# Mutating an antibody Fv against a DUF2000 domain-containing protein

The target is a DUF2000 domain-containing protein from Bacillota: MNCTDKKCVIIIDKELPLGLIANTSAILGCTLGKSIGSIVGEDVSDIGNFPHKGIVKIPIPILSSTKNKIRDLYTIVKEKYSKEITIIDFNDIAQKCKIYDDYIQRLSCTDSSELNYLGICLYGSKKTITSLTGSLPTLK

The starting binder is an antibody Fv: VH: QVQLVQSGAEVKKPGASVKVSCKAFGYTDDHYYIHWVRQAPGQGLEWVGWIYPSVGLTNYAQKFQGRVTMTRDTSISTAYMELSRLRSDDTAVYYCARRGPGGKGTGIWGQGTMVTVSS VL: DIQMTQSPSSVSASVGDRVTIACRASESIYIALNWYQQRPGKAPQLLIYAASSLESGVPSRFSGSGSGTDFTLTINSLQPEDFATYYCQQEYNRKLTFGGGTKLEIK

This is the structural model for those sequences.
């Protein structure tokens, strides 16, 4: 477990309906598992010798915020901390597009400050992530 | 409709500083980049930098590092560009600009502020 | 930094002509390219955004094309009011880089 210098948080727009909160967190988790090579552990057998698929090796607290604060945080990370923090987003264009090629086309002409973020995931420097997100409450 | 209105023309001596203002009308959202672009007489357009007013982040073109400071006052929806240690080749029209709503390009421009640097 | 090369630097044409202006980026900018018209003494006015999308209120005789590194602005059936300087501009990474401009002169 690598929890001494790395941290992962998900930050969700608290105004979303429950189904969108759940879906957004699931999508962010999928991308996180692909993007961070060793964040998922090996399969583990139970005492009855049934294998269980590996899960994340670190905690992923889910924090709540507002769409404007999430946009500001995305901007801060991208402009100042892109070398030490991996940031993953699920935005309103992604939510609305049914075909990934349409998503590519629409996102390519949109600035990041013009997006509404349903949620973001931060992974990287524990000190920096704690400094950026420490005031945010856990999603309830 | 979003509009950008800039402060009036300035005449300065070499070595002085100038501060140009850019006030936004038609919205209260400070979560957009405001760019500064200048144009010397008879010359092309040159990017100076940007400010993201909500949190005050800035990025300056290398040519202007150390001489330009961009600030804002979000209570009055106004961005500022201050250029110090003025030289005669800083004589230009200075524009503020931003992207249009709905994912459009940089289509919202202030009217420009002429800054003349002369002895 | 991304450099924008615009050609020609000037063109003379008659009313009714078709004019094409080229713009090349030093690296791929996908479709993050704008075209502007600037009349003397005025701020630049956006004509085309996202390489090919026409800004509201711009006459349909203006069109843009291209992606990646090579872009064109086309003016069909040139009108007297089209006398101006035209600039391409990229928005990749928010460092706005402009082409050198094309001065369109009406014969």
């Amino acid at each position: 477990m690598n929890c001494t210098d790395k941290k992962c948080v998900i930050i969700i727009d608290k105004e979303l309906p429950l189904g969108l909160i759940a879906n957004t967190s699931a999508i962010l988790g999928c991308t996180l598992g692909k993007s961070i090579g060793s964040i998922v552990g090996e399969d583990v057998s139970d005492i009855g010798n049934f294998p269980h698929k590996g899960i994340v090796k670190i905690p992923i607290p889910i924090l709540s915020s507002t769409k404007n604060k999430i946009r500001d945080l995305y901007t801060i990370v991208k402009e100042k901390y892109s070398k030490e923090i991996t940031i993953i987003d699920f935005n309103d264009i992604a939510q609305k597009c049914k075909i990934y090629d349409d998503y590519i086309q629409r996102l390519s002409c949109t600035d990041s400050s013009e997006l509404n973020y349903l949620g973001i995931c931060l992974y990287g420097s524990k000190k920096t992530i704690t400094s950026l997100t420490g005031s945010l409450p856990t999603l309830k | 409709q979003v509009q950008l209105v800039q402060s009036g023309a300035e005449v300065k001596k070499p070595g002085a500083s100038v501060k140009v203002s850019c006030k936004a009308f038609g919205y209260t959202d400070d979560h957009y980049y405001i760019h500064w672009v200048r144009q010397a007489p008879g010359q092309g357009l040159e990017w100076v930098g940007w400010i993201y007013p909500s949190v005050g982040l800035t990025n300056y073109a290398q040519k202007f590092q150390g001489r330009v400071t961009m600030t804002r006052d979000t209570s009055i929806s106004t961005a500022y560009m201050e250029l110090s240690r003025l030289r005669s080749d800083d004589t230009a029209v200075y524009y503020c600009a931003r992207r249009g709503p709905g994912g459009k390009g940089t289509g919202i421009w202030g009217q420009g502020t002429m800054v003349t640097v002369s002895s | 930094d991304i450099q924008m090369t615009q050609s020609p630097s000037s063109v003379s044409a008659s009313v009714g002509d078709r004019v094409t202006i080229a713009c090349r980026a030093s690296e791929s900018i996908y479709i993050a390219l704008n075209w502007y018209q600037q009349r003397p003494g005025k701020a630049p006015q956006l004509l085309i955004y996202a390489a090919s999308s026409l800004e509201s209120g711009v006459p349909s005789r203006f069109s843009g094309s291209g992606s990646g590194t090579d872009f064109t602005l086309t003016i069909n059936s040139l009108q007297p009011e089209d006398f101006a300087t035209y600039y391409c501009q990229q928005e990749y990474n928010r460092k706005l880089t402009f082409g050198g401009g094309t001065k369109l002169e009406i014969k």

Binder residues are marked HC (heavy chain) or LC (light chain) and numbered sequentially along each chain. All structures are predicted, and every binding outcome is computed from them rather than measured.

The site spans two stretches of the target. A helix presents Arg71, Asp72, Thr75, Ile76, Glu79 and Lys80, while a segment of helix and loop from Cys109 to Asn116 carries the acidic Asp111 and Glu114. At the start, the binder's CDR-H2 lies against the first stretch, CDR-H3 meets the second, and CDR-H1 and LC Arg94 reach both.

## Step 1: HC Y33W and HC R99T

Together, HC Y33W and HC R99T underperform the starting design in silico. HC Tyr33 hydrogen-bonds to target Glu79 and rests against Ser113, while HC Arg99 forms a salt bridge with target Glu114. Tryptophan lacks the hydroxyl and threonine the charge, so either loss could matter. The variant has no reliable pose to distinguish them, and the starting design remains the current lead.

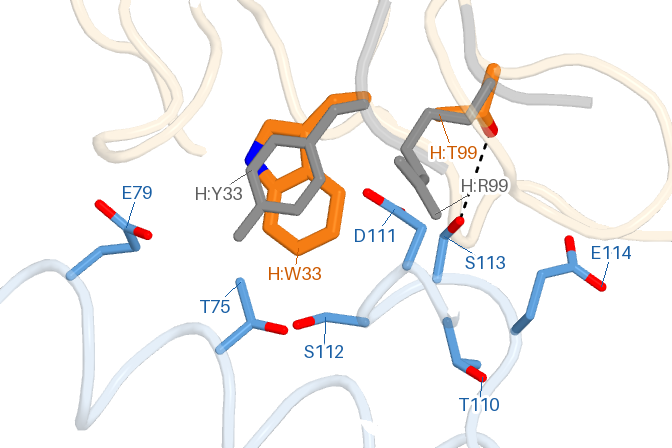
HC Y33W and HC R99T are shown with old side chains in gray, new ones in orange, and target residues, including Glu79, Asp111 and Glu114, in blue. Each close-up shows one of several predicted models, with close polar atoms joined by dashes; the text counts only contacts that most of the models share.

## Step 2: HC Y32F and HC Y33H

The pair HC Y32F and HC Y33H is predicted to be severely damaging. Phenylalanine keeps the ring that HC Tyr32 lays against target Glu114, whereas histidine is shorter than HC Tyr33 and may not reach target Glu79. This casts more suspicion on HC Y33H, although the new contacts are uncertain and neither mutation is isolated. Both are dropped.

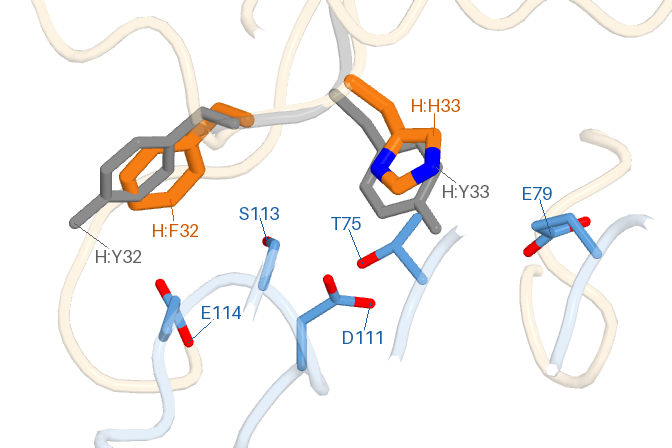
HC Y32F and HC Y33H appear with target Thr75, Glu79, Ser113 and Glu114.

## Step 3: HC Y32R and HC R99Y

Combining HC Y32R with HC R99Y is computed to be favorable. The salt bridge to target Glu114 changes hands: HC Arg32 now supplies it from CDR-H1, where tyrosine offered only packing. In CDR-H3, HC Tyr99 preserves the packing against target Asp111, and elsewhere HC His31 gains packing against target Asp72.

The exchange may give the acid a better-placed partner, even though HC Arg32 approaches the like charge of target Arg71. The credit belongs to the pair, and this variant becomes the current lead.

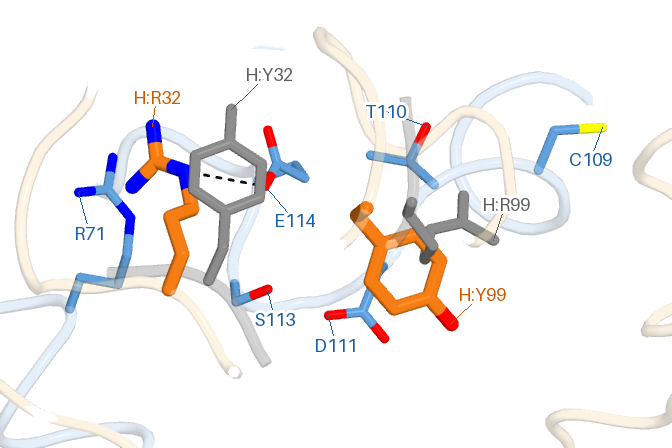
HC Y32R and HC R99Y are drawn with target Arg71, Asp111 and Glu114.

## Step 4: HC S54K and LC R94Y

With HC S54K and LC R94Y, the design underperforms the current lead in silico by a wide margin. HC Ser54 hydrogen-bonds to target Asp72, and LC Arg94 forms salt bridges with target Glu79 and Asp111 while hydrogen-bonding to Ser112. Lysine may be too long for the serine's place, and tyrosine removes a positive charge from between the acids. The variant cannot be placed with confidence and is discarded.

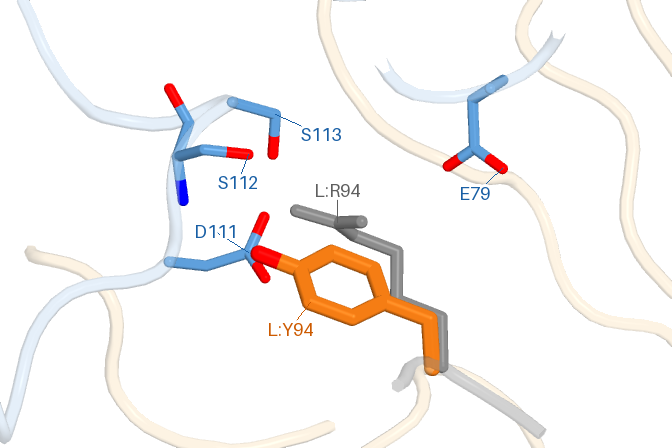
LC R94Y is laid onto the earlier design's pose, beside target Glu79, Asp111 and Ser112.

## Step 5: LC R94H

LC R94H is predicted to be tolerated, leaving the design about level with the current lead. In place of arginine's salt bridges, LC His94 hydrogen-bonds to target Lys78, Glu79 and Asp111. LC Ile31 gains contact with target Ser108, while HC Leu57 loses its packing against target Thr75 and Ile76. Hydrogen bonds can apparently stand in for charge pairing here, but without a gain the current lead keeps arginine.

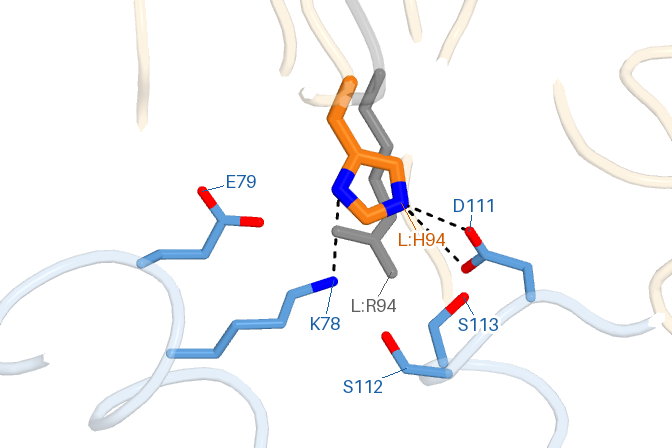
LC R94H is shown with target Lys78, Glu79, Asp111 and Ser112.

## Step 6: HC R32G, HC G100L and HC G103L

The combination of HC R32G, HC G100L and HC G103L is computed to be highly unfavorable. Glycine cannot replace the salt bridge from HC Arg32 to target Glu114. HC Gly100 and HC Gly103 only graze the target around that acid, and leucines may crowd CDR-H3 or restrict its backbone. No dependable pose separates these possibilities, and the current lead stands.

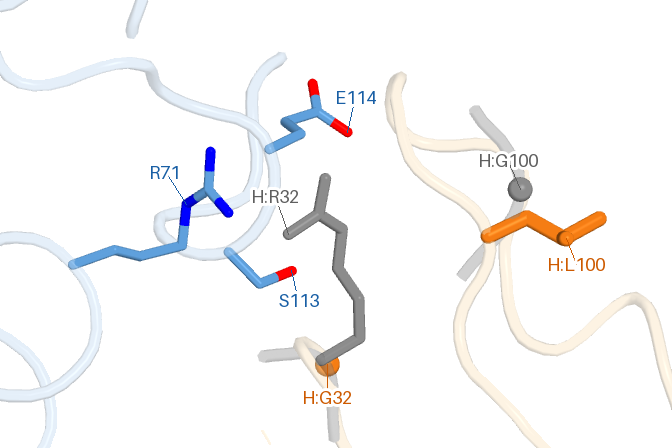
HC R32G and HC G100L appear with target Arg71, Ser113 and Glu114.

## Step 7: HC R32L, HC L57D and HC G103Q

Introducing HC R32L, HC L57D and HC G103Q is predicted to be very damaging. HC Leu32 cannot form a salt bridge with target Glu114, and HC Gln103 adds bulk near target Asp111. HC Asp57 would put a negative charge where leucine lies against target Ile76 and Glu79, inviting repulsion from the latter. These remain inferences because the variant's placement is uncertain, and none of the mutations is kept.

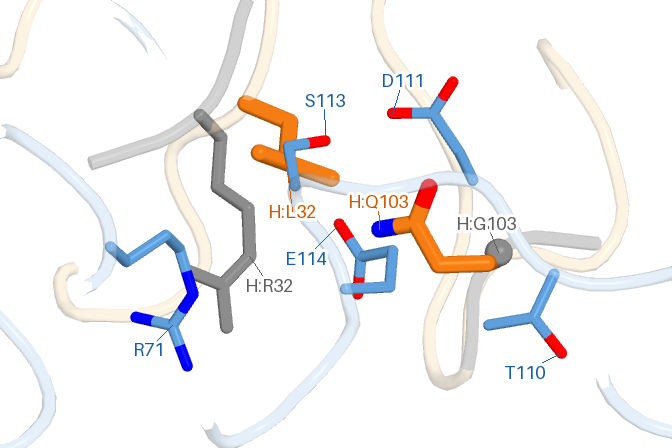
HC R32L and HC G103Q are laid onto the earlier design's pose, near target Arg71, Asp111 and Glu114.

## Step 8: HC S54H

On its own, HC S54H greatly underperforms in silico. The small hydroxyl of HC Ser54 hydrogen-bonds to target Asp72. Histidine can also donate a hydrogen bond, yet the variant finds no convincing pose. Together with the lysine of step 4, this suggests that size and geometry matter as well as polarity. Serine stays.

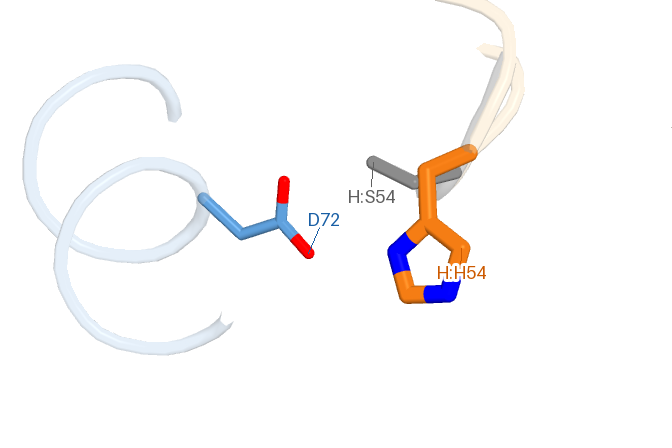
HC S54H is drawn beside target Asp72.

## Step 9: HC Y52L

HC Y52L is computed to be strongly unfavorable. HC Tyr52 hydrogen-bonds to target Asp72 and lies against both Asp72 and Thr75. Leucine is hydrophobic but offers neither a flat ring nor a hydroxyl. Losing that combination probably explains why no trustworthy pose emerges, and tyrosine is retained.

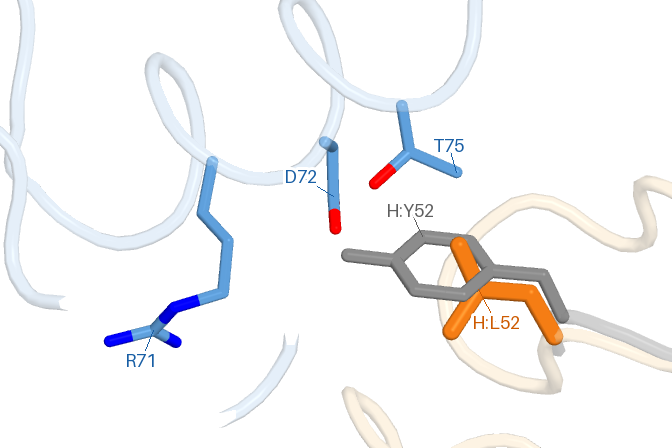
HC Y52L is shown with target Arg71, Asp72 and Thr75.

## Step 10: HC L57G

The mutation HC L57G is predicted to be highly damaging. HC Leu57 covers target Thr75, Ile76, Glu79 and Lys80, on neighboring turns of the helix. Even charged residues have carbon stems against which a leucine can nestle. Glycine removes that side-chain packing and may also loosen CDR-H2, though the resulting interface is unresolved. The current lead keeps leucine.

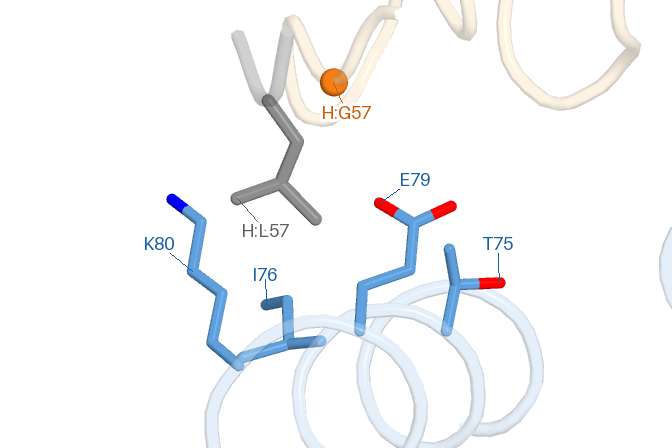
HC L57G appears with target Thr75, Ile76, Glu79 and Lys80.

## Step 11: HC Y33H and LC Y30L

Paired, HC Y33H and LC Y30L underperform badly in silico. HC Tyr33 touches target Thr75 and Ser113 and hydrogen-bonds to Glu79, linking both stretches of the site. LC Tyr30 rests on target Ser108. As in step 2, a variant with HC His33 has no reliable pose, which suggests a need for tyrosine's reach, but the LC mutation could contribute. Neither is carried forward.

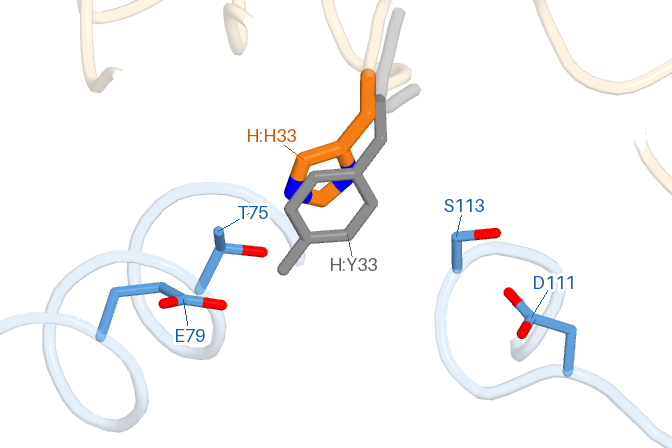
HC Y33H is drawn with target Thr75, Glu79, Asp111 and Ser113.

## Step 12: HC H31Y and HC R32T

HC H31Y with HC R32T is computed to be roughly neutral. HC Tyr31 keeps histidine's packing against target Asn68 and Asp72 but loses the hydrogen bond to Asp72. HC Thr32 trades the salt bridge for hydrogen bonds to target Ser113 and Glu114, and it removes the like charge near target Arg71. HC Gly103 gains a backbone hydrogen bond to target Asp111. Gains and losses seem to balance, and the current lead is unchanged.

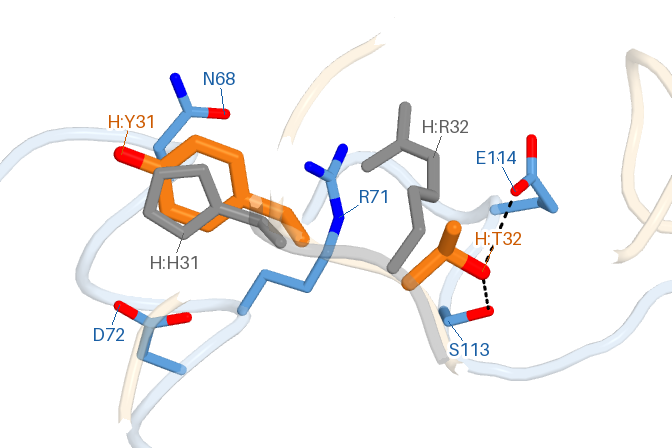
HC H31Y and HC R32T are shown with target Asn68, Asp72, Ser113 and Glu114.

## Step 13: HC Y99K, HC G102L and LC R94P

Taken together, HC Y99K, HC G102L and LC R94P are predicted to be severely damaging. Proline cannot reproduce the salt bridges from LC Arg94 to target Glu79 and Asp111, nor histidine's hydrogen bonds. Lysine removes the ring that HC Tyr99 sets against target Asp111, and leucine enlarges HC Gly102, which only skims target Thr110 and Glu114. With the pose in doubt, the cause cannot be assigned, and all are dropped.

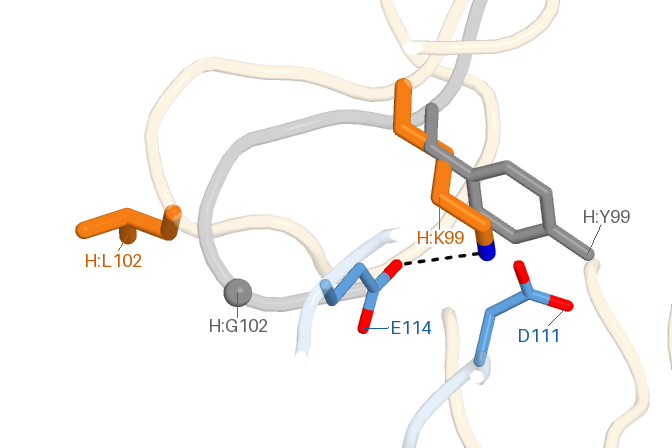
HC Y99K and HC G102L appear beside target Asp111 and Glu114.

## Step 14: HC D29L

HC D29L is predicted to be advantageous. Neither aspartate nor leucine makes a steady target contact from this CDR-H1 position. Nearby, however, HC His31 leaves target Asn68 and Asp72 to pack against and hydrogen-bond with target Arg71.

Direct contacts do not explain the gain. The mutation may reshape the loop, or it may help by removing a negative charge near an acidic site. The variant becomes the current lead.

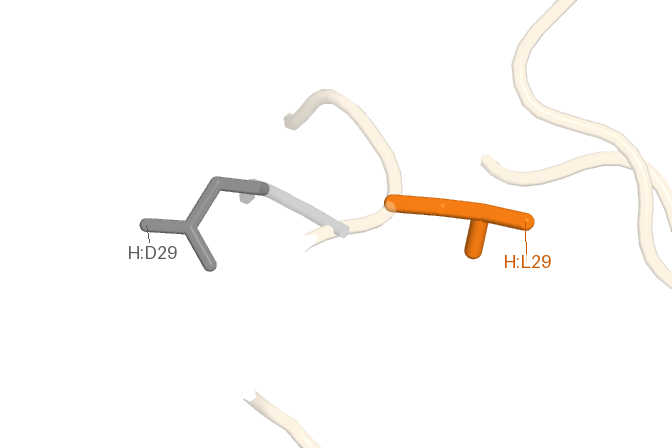
HC D29L is shown with the old binder laid onto the new pose and no target residue close enough to draw.

## Step 15: HC H31R, HC V55I and LC E91Q

The variant carrying HC H31R, HC V55I and LC E91Q outperforms the current lead in silico. HC Arg31 still lies against target Arg71, but it loses histidine's hydrogen bond and brings like charges together. HC Ile55 covers target Asp72 and Ile76, as valine does, with a slightly larger side chain. LC position 91 has no steady target contact before or after.

Elsewhere, HC Leu57 gains packing against target Thr75, and HC Gly102 forms a backbone hydrogen bond with target Asp111. Closer packing and a more positive binder may outweigh the local repulsion, but no mutation can be credited alone. All three enter the current lead.

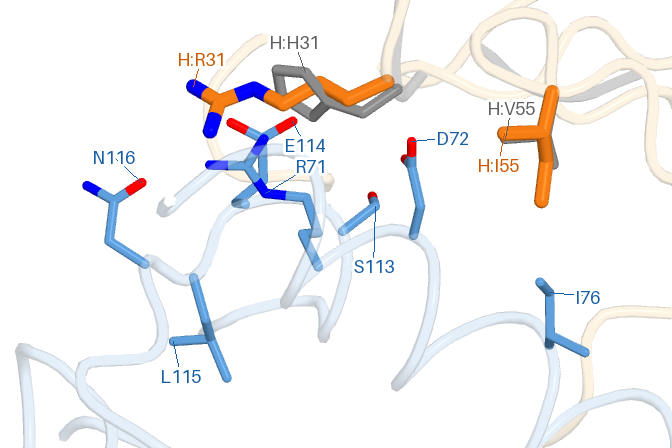
HC H31R and HC V55I are drawn with target Arg71, Asp72, Ile76 and Glu114.

## Step 16: HC R32Y, HC W50H and HC S54H

The set HC R32Y, HC W50H and HC S54H is computed to be very unfavorable. It removes the salt bridge from HC Arg32 to target Glu114, shrinks the ring that HC Trp50 rests on target Glu79, and replaces the serine bonded to target Asp72. Step 8 suggests that HC S54H could suffice to cause the loss, although no credible pose shows what the others do. The current lead is kept.

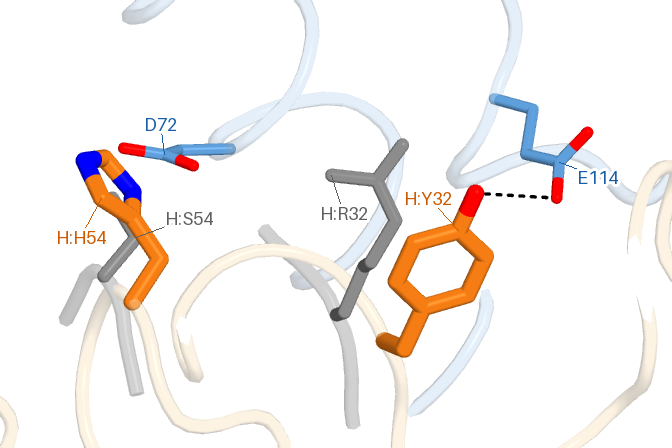
HC R32Y and HC S54H appear with target Asp72 and Glu114.

## The final design

The best design is that of step 15, which far outperforms the start in silico, with a moderately confident predicted interface. It carries HC D29L, H31R, Y32R, V55I and R99Y, together with LC E91Q.

Its sequence is: VH: QVQLVQSGAEVKKPGASVKVSCKAFGYTLDRRYIHWVRQAPGQGLEWVGWIYPSIGLTNYAQKFQGRVTMTRDTSISTAYMELSRLRSDDTAVYYCARYGPGGKGTGIWGQGTMVTVSS VL: DIQMTQSPSSVSASVGDRVTIACRASESIYIALNWYQQRPGKAPQLLIYAASSLESGVPSRFSGSGSGTDFTLTINSLQPEDFATYYCQQQYNRKLTFGGGTKLEIK

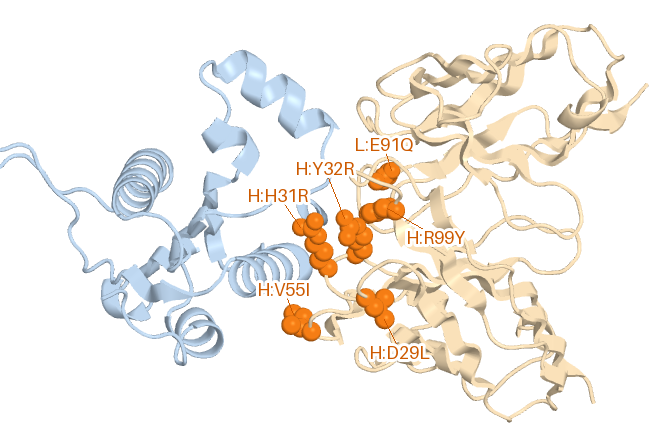
The whole final complex shows the target in pale blue and the binder in pale orange, with side chains that differ from the start as orange spheres.

## What this target wants from a binder

Along the target helix, the predictions favor a closely fitted CDR-H2. Single mutations give the clearest evidence: HC Tyr52 supplies a ring and hydroxyl at target Asp72, HC Ser54 a small donor to the same acid, and HC Leu57 hydrophobic cover from target Thr75 to Lys80. Combined mutations give weaker support to a branched hydrophobic residue at HC 55, and to HC Tyr33 and HC Trp50 against target Glu79.

The predictions also favor polar partners at HC 32 for target Glu114, and at LC 94 for target Glu79 and Asp111. Arginine serves at both, while hydrogen-bonding LC His94 is tolerated, as is HC Thr32 alongside HC Tyr31. At target Asp111, HC Tyr99 provides packing and HC Gly102 a backbone hydrogen bond. Outside the direct contacts, leucine is favored over aspartate at HC 29.

The predictions argue against bulky residues at HC 54 and against stripping the ring from HC 52 or the side chain from HC 57. Less certainly, they disfavor replacing HC Tyr33, enlarging the CDR-H3 glycines near the target, or placing nonpolar residues at HC 32 or LC 94.